# A minibinder against a Burkholderiales peptidase domain

A tryptophan on a β-strand stood out at the binding site of the target, a Peptidase S24/S26A/S26B/S26C domain-containing protein from Burkholderiales. Facing it was a 73-residue minibinder. All structures and binding effects described here were inferred by computation, not observed.

Target sequence: MRDIDEIRRANLRRLEAEFMGPAATAKALGMSPAQFTNLRDGAKDSKTGKPRGMRKETAWRIEDAAGKPRGWLDTVHSDEEAANPTGITLLPTSATRSVTISQYDTGGRMGAAGVELKDQPGVIESWRVSREWLEKNVRGYSQVNSLCIVTGFGDSMRPMFNPGDPLIIDSSVRSVEFDAVYFFRVGNEGFIKRLQRVPGKGLLAISENPAYRDWVIDPTMDLEVFGRVLKVWRSEDF

Starting binder: SDRLPPSEEAAFAVLLRRARSYPRALRRRRGIRFRRITKRFEFADGVATVIVELERDDGGTDTWRASVRYERR

Predicted starting complex, target first:
Amino acid sequence: MRDIDEIRRANLRRLEAEFMGPAATAKALGMSPAQFTNLRDGAKDSKTGKPRGMRKETAWRIEDAAGKPRGWLDTVHSDEEAANPTGITLLPTSATRSVTISQYDTGGRMGAAGVELKDQPGVIESWRVSREWLEKNVRGYSQVNSLCIVTGFGDSMRPMFNPGDPLIIDSSVRSVEFDAVYFFRVGNEGFIKRLQRVPGKGLLAISENPAYRDWVIDPTMDLEVFGRVLKVWRSEDF
Amino acid sequence: SDRLPPSEEAAFAVLLRRARSYPRALRRRRGIRFRRITKRFEFADGVATVIVELERDDGGTDTWRASVRYERR
């Protein structure tokens, strides 16, 4: 039987996924990254050797800061329930069919090849949409709580999208299982490109813009896949 | 421009751009800092609407809305 502290730590990991990383989550919750990590992992108390618990006042503050109903942190959540980001238990309504999708700010400064990723995110942004809208407009995700929004950057994927266009990412995709467009990093720079495994050549990063050369991601590069791009809203003037 | 967006999806893209510019303008003109911005989207009868909910660092809240008509199909 799971104790309350284990349930709470699991739910902190759900919040981390919602806010796209420990630093972003800590900022949203009004605490330092170290404070958040200690709560999430149950850092051991040096005097007792036991994992630290969370006081109920701290749990309430986290719920308020995350926009969750009182008691949310103490409840076991299914993936289906997490698709409706706040099942407000104290005030349940049919309006809770709305879905909140967090937006990740990738950074504002271009590096040598990609965008320099931010260490500490600022404002927490999100979209709230009906479940009906989501099902109509976004396909290919396994669960809503893995969805996030990334702002497009660079011009290497034109005409697919322009800088500033929103992209929906399935962040549960952490490896290249098939040829698709991915959000990933190499070192400390982020990229949005088509990744394709080519027999005899390895993993190619492919730009939609023909002005950019393809390049090989070799095993010595520090590659991390953040997710697969599912949909783009390309900007047009009206 | 007096041209209507040709679809719900095109109108949605217009609303996204407008929803970005409003908090940016407040920051620039008044120095207001935000900790949370939520964009709520609604579609009905050829009208797309965004409601932008702003939580400021100082604890205050603001709500802003915009609507765009689009061609129904």

That tryptophan, target W127, met F12 and L16 of the binder's first helix and K39 and F41 of its first strand. The strand paired through backbone hydrogen bonds with target I124, S126 and R128. Each variant was made from the parent sequence, meaning the best design up to that point.

## The paired strands

The first mutation, R40→E, replaced a first-strand arginine that lay against target R128. The calculation favored it, and the variant became the parent sequence. The glutamate kept the contact and added a salt bridge, so exchanging like charges for opposite ones was the likely benefit. The binder also shifted, bringing its L4 against target K27 and its R18 against target M20.

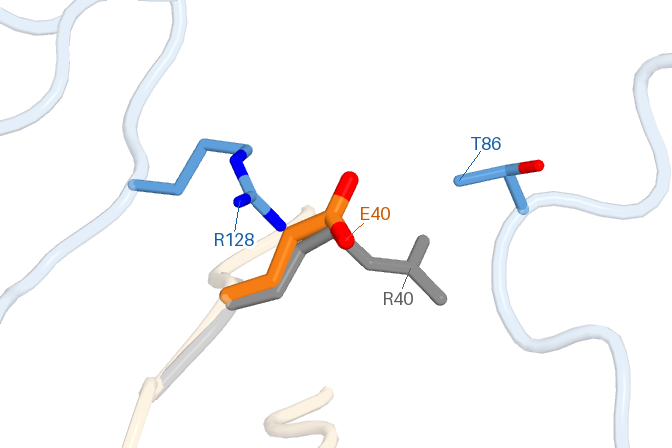
R40→E near target T86 and R128, with the old side chain in gray, the new one in orange and target residues in blue. The close-ups each come from a single predicted structure, whose polar contacts are dashed; only those that persist from model to model count as bonds in the text.

On the same strand, I37→A shortened a side chain that rested on target V123 and E125. The modelled interaction got weaker, and the parent sequence stayed. Alanine preserved the backbone hydrogen bonds to target I124 and S126 but lost the side-chain packing, which may have steadied this particular parent's pose. The binder moved and lost contact with target F19, M20 and K27.

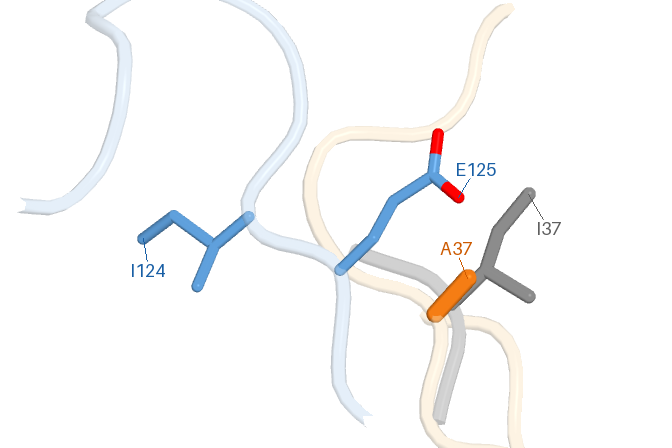
I37→A beside target I124 and E125.

I37→A + V68→A combined that truncation with one on the third strand, where valine grazed target F19 and M20. This variant was predicted to bind far more weakly and was dropped. A37 again kept only its backbone bonds, and A68 had no stable partner. The second mutation appeared to add to the cost, though valine's faint contacts hardly explained how much.

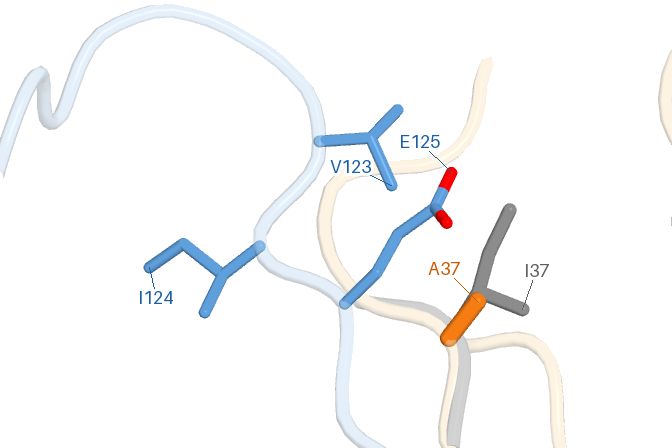
I37→A with target V123, I124 and E125.

## The helix and the sheet

E8→S + R20→L + R36→L + S67→M spanned both elements. In the helix, E8 formed a salt bridge with target K136, and R20 lay against target G164. In the sheet, R36 brushed target V123 and I124, while S67 hydrogen-bonded to target E18 and touched target F19. The calculation strongly disfavored the set, which was discarded. The binder could no longer be placed reliably. Lost polar contacts were a possible cause, but no single mutation could be blamed.

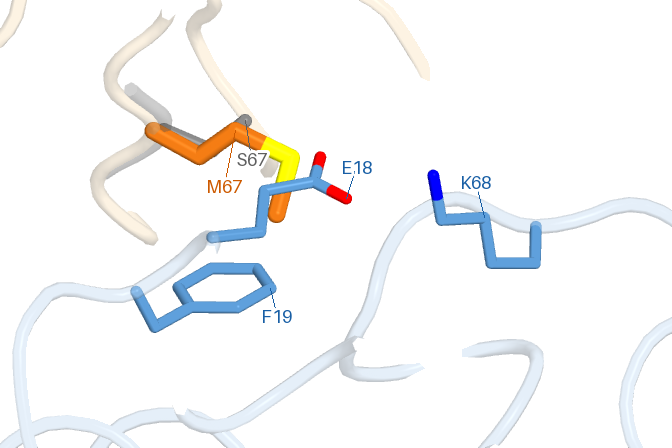
S67→M, overlaid on the parent's pose near target E18, F19 and K68.

R20→P + R35→L changed the helix residue beside target G164 and a strand residue whose backbone bonded to target I124. The pair was predicted to be very harmful and was not kept. No dependable binding arrangement emerged. Proline lacks the amide hydrogen that a helix uses and may have distorted it, although its effect was not isolated.

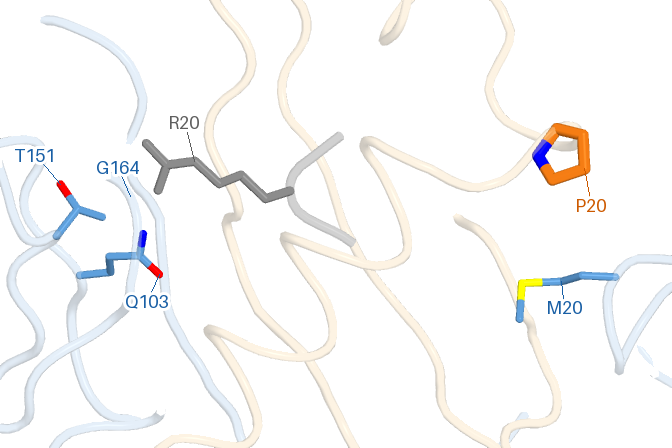
R20→P, overlaid on the parent's pose near target Q103, T151 and G164.

In S1→I + T38→L, the terminal serine had no lasting target contact, while the first-strand threonine leaned on target R128. The modelled interaction became much weaker, so the parent sequence stood. The variant's placement was uncertain. Threonine's β-branched side chain suits strands, and replacing it might have loosened the pairing, but the terminal mutation could also have contributed.

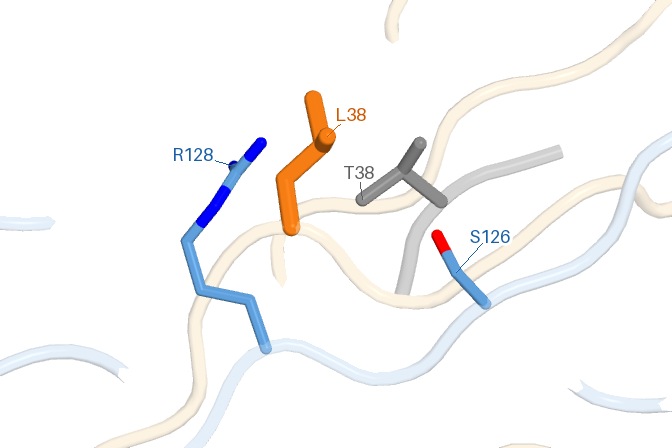
T38→L, overlaid on the parent's pose beside target S126 and R128.

I51→L + V68→R altered a second-strand residue touching target P85 and the valine that skimmed target F19 and M20. The combination was predicted to be harmless but brought no gain and was not adopted. In a shifted pose, L51 met target L91 and R68 found no steady partner. Neither original side chain seemed essential.

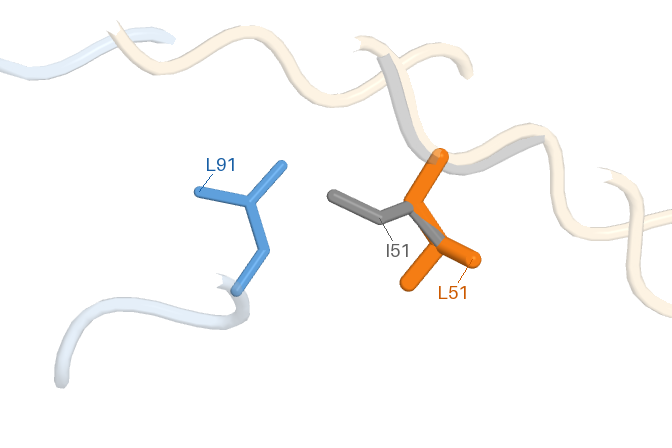
I51→L next to target L91.

## Around the target's tryptophans

R20→M + K39→F replaced the helix arginine next to target G164 and a first-strand lysine that formed a salt bridge with target E125 and lay along target W127. The variant was predicted to bind more weakly and was set aside. F39 retained the backbone pairing and the W127 contact without the salt bridge, while the methionine only brushed target Q103, T151, G164 and P166. Binder L16 also lost target W233. Removing both positive charges near target E125 may have been costly.

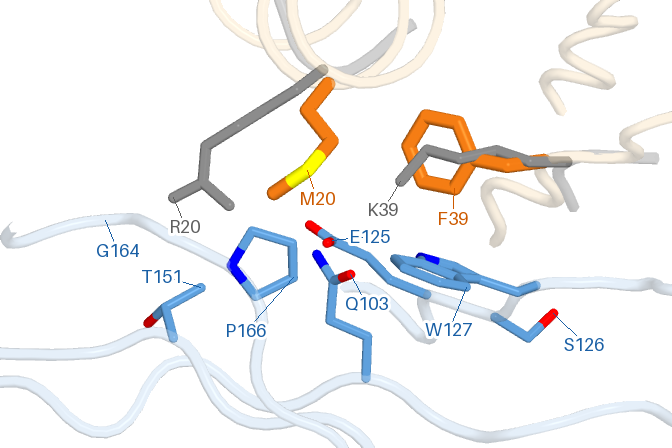
R20→M and K39→F among target E125, W127, G164 and P166.

Next came R3→Q + E9→L + R17→Y + V47→L. Loop residue R3 and helix residue R17 lightly touched target K27 and E236, respectively. E9, also helical, formed a salt bridge with target K231 and rested on target W233, and second-strand V47 met target F19, A66 and G67. Strongly disfavored by the calculation, the variant went no further. It gave no trustworthy pose. Loss of the E9 salt bridge was one plausible cause among several.

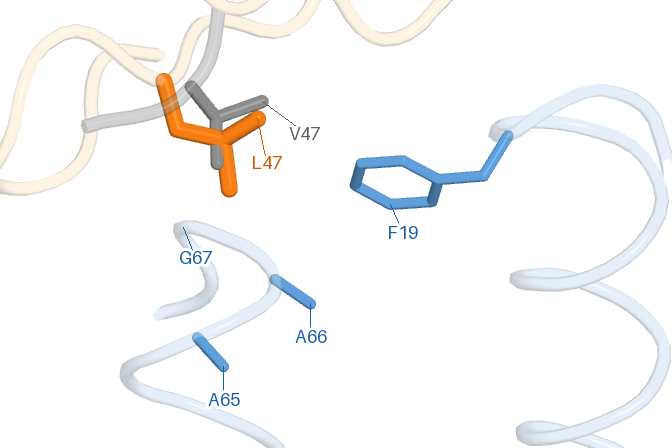
V47→L, overlaid on the parent's pose near target F19, A66 and G67.

F12→Y added a hydroxyl to the helix phenylalanine nestled among target W127, W133 and W233. The modelled interaction got far weaker, and phenylalanine was retained. Tyrosine still touched W127 and W133 and even hydrogen-bonded to the latter, but it lost W233. This aromatic pocket probably accommodated the extra polar group poorly, at a cost the new bond could not repay.

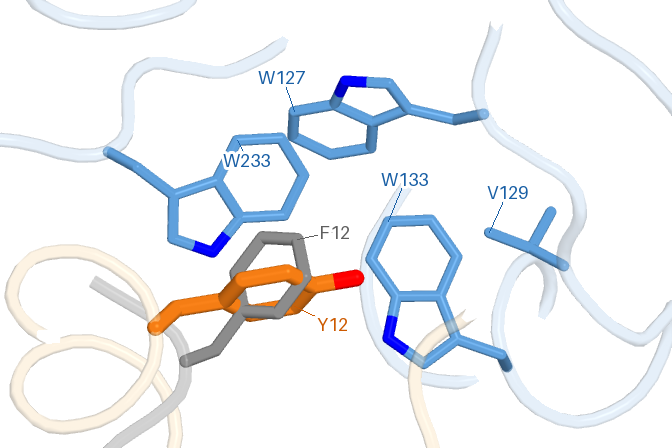
F12→Y among target W127, V129, W133 and W233.

K39→F + S67→R again replaced the lysine bridging to target E125, this time with the third-strand serine that contacted target E18 and F19. The variant was predicted to bind more tightly and became the parent sequence. F39 lay against target E125 and W127 with its backbone bonds intact, whereas R67 had no persistent contact. As the binder shifted, its R20 formed a salt bridge with target E125, and its R27 reached target D119 and Q120.

The phenyl ring may have suited W127 provided that R20 could take over the charge pairing, which was impossible in the earlier methionine variant. Neither mutation was tried alone, however, so the credit belonged to the pair.

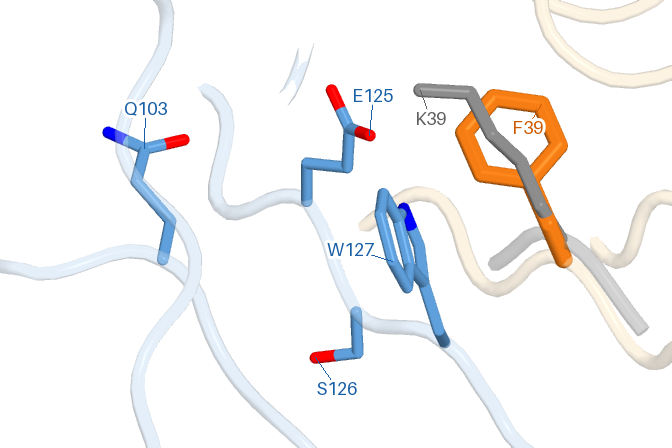
K39→F with target Q103, E125, S126 and W127.

## The loops and flanking strands

P6→M + I37→A + E53→L + V68→A reached across the binder. Loop residue P6 touched target F238, the I37 side chain now met only target V123, and second-strand E53 formed a salt bridge with target R128. V68 had no stable contact. Together the mutations were predicted to be helpful, and all were carried forward.

A37 kept its backbone bonds, while M6, L53 and A68 had no steady partners. The pose moved, and binder R20 added packing against target E125. These contacts, mostly losses, did not explain the gain. Both alanines had been disfavored together in an earlier parent, which suggested that their effect depended on the surrounding sequence and pose.

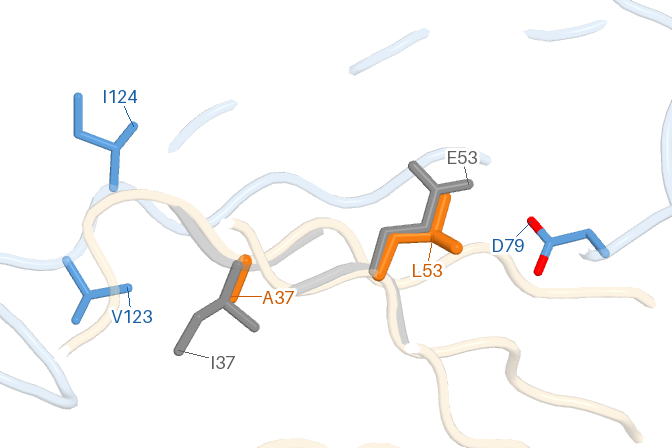
I37→A and E53→L with target D79, V123 and I124.

I51→T put a polar side chain at a second-strand position that by then had no regular target contact. The modelled interaction was essentially unchanged, and the parent sequence was kept. Although the pose shifted, threonine also found no partner, consistent with a position outside the interface.

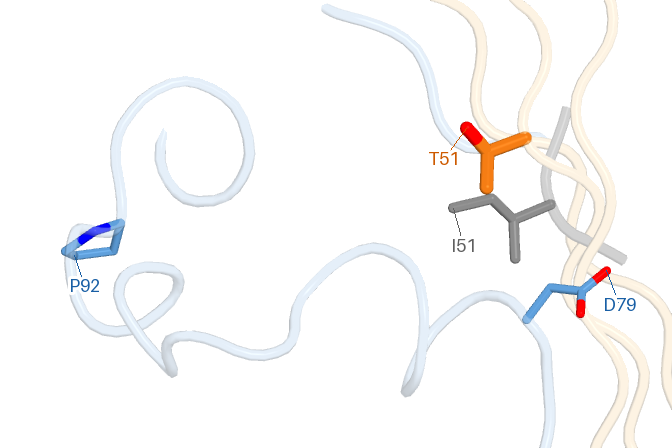
I51→T with target D79 and P92.

On the third strand, R65→V replaced an arginine with no lasting hold on the target. The mutation was predicted to be harmless, without an advantage, and was not taken up. Valine touched target T86 in a shifted pose, but this peripheral contact apparently added little.

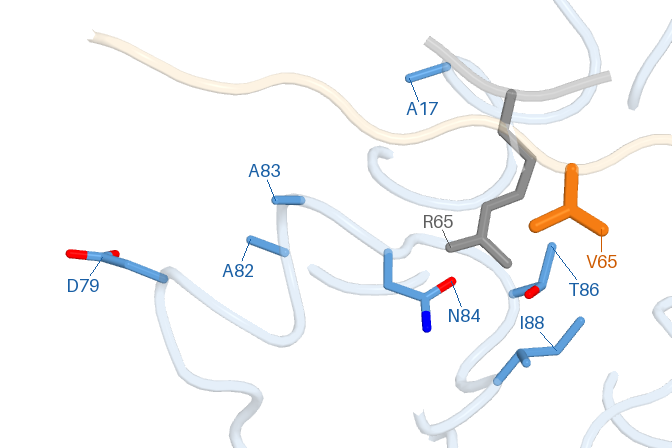
R65→V near target N84, T86 and I88.

F34→R + W64→F changed a loop residue that grazed target G122 and V123 and a third-strand residue without a stable target contact. The calculation disfavored the pair, leaving the parent sequence in place. R34 skimmed only G122, and F64 gained no partner. The binder's R73 moved close to target K136, so charge repulsion may have contributed, as may altered aromatic packing within the binder.

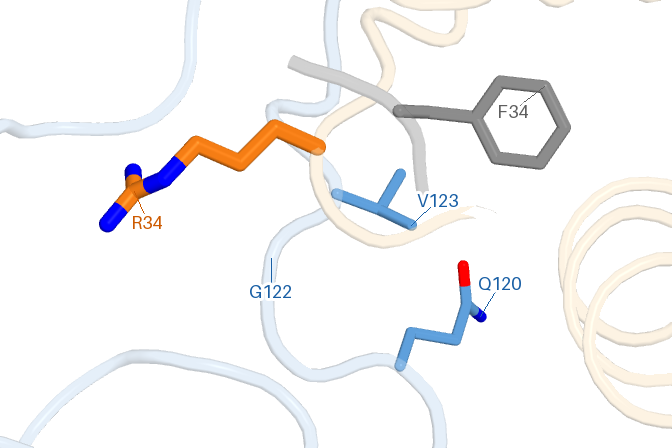
F34→R near target Q120, G122 and V123.

## The whole interface

The best design carried P6→M + I37→A + K39→F + R40→E + E53→L + S67→R + V68→A. It was predicted to bind far more tightly than the starting binder, with a confidently modelled interface.

Final binder: SDRLPMSEEAAFAVLLRRARSYPRALRRRRGIRFRRATFEFEFADGVATVIVLLERDDGGTDTWRARARYERR

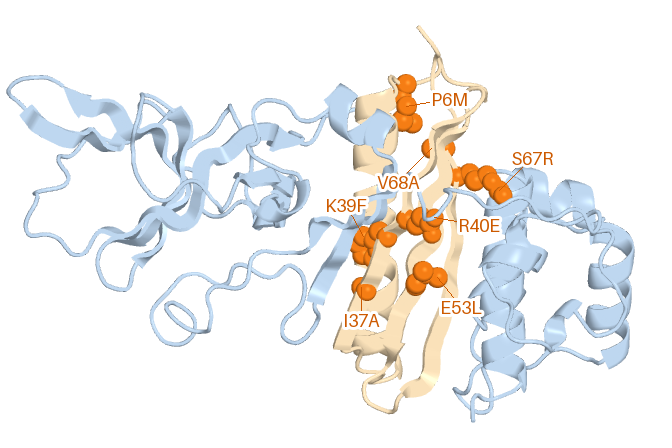
The final complex, with the target in pale blue, the binder in pale orange and side chains that differ from the start as orange spheres.

The predictions favored a binder strand whose positions 35, 37, 39 and 41 paired with the backbone of target I124, S126 and R128. Hydrophobic side chains covered the adjoining surface: binder F12, L16, F39 and F41 met target W127, and binder F12 and F43 met target W133. The clearest preference was for phenylalanine over tyrosine at position 12.

Complementary charges surrounded this core, pairing binder E8, E9, R20 and R24 with target K136, K231, E125 and D119, respectively. At position 40, glutamate was favored over arginine beside target R128, although the final model retained their packing without the salt bridge.

The predictions argued against adding a hydroxyl in the tryptophan pocket or placing positive charge near target R128 and perhaps K136. Every variant that replaced binder R20 was also disfavored, though each carried other mutations. Binder positions 51 and 65 tolerated the changes tried, while alanines at 37 and 68 were favored only within a larger combination.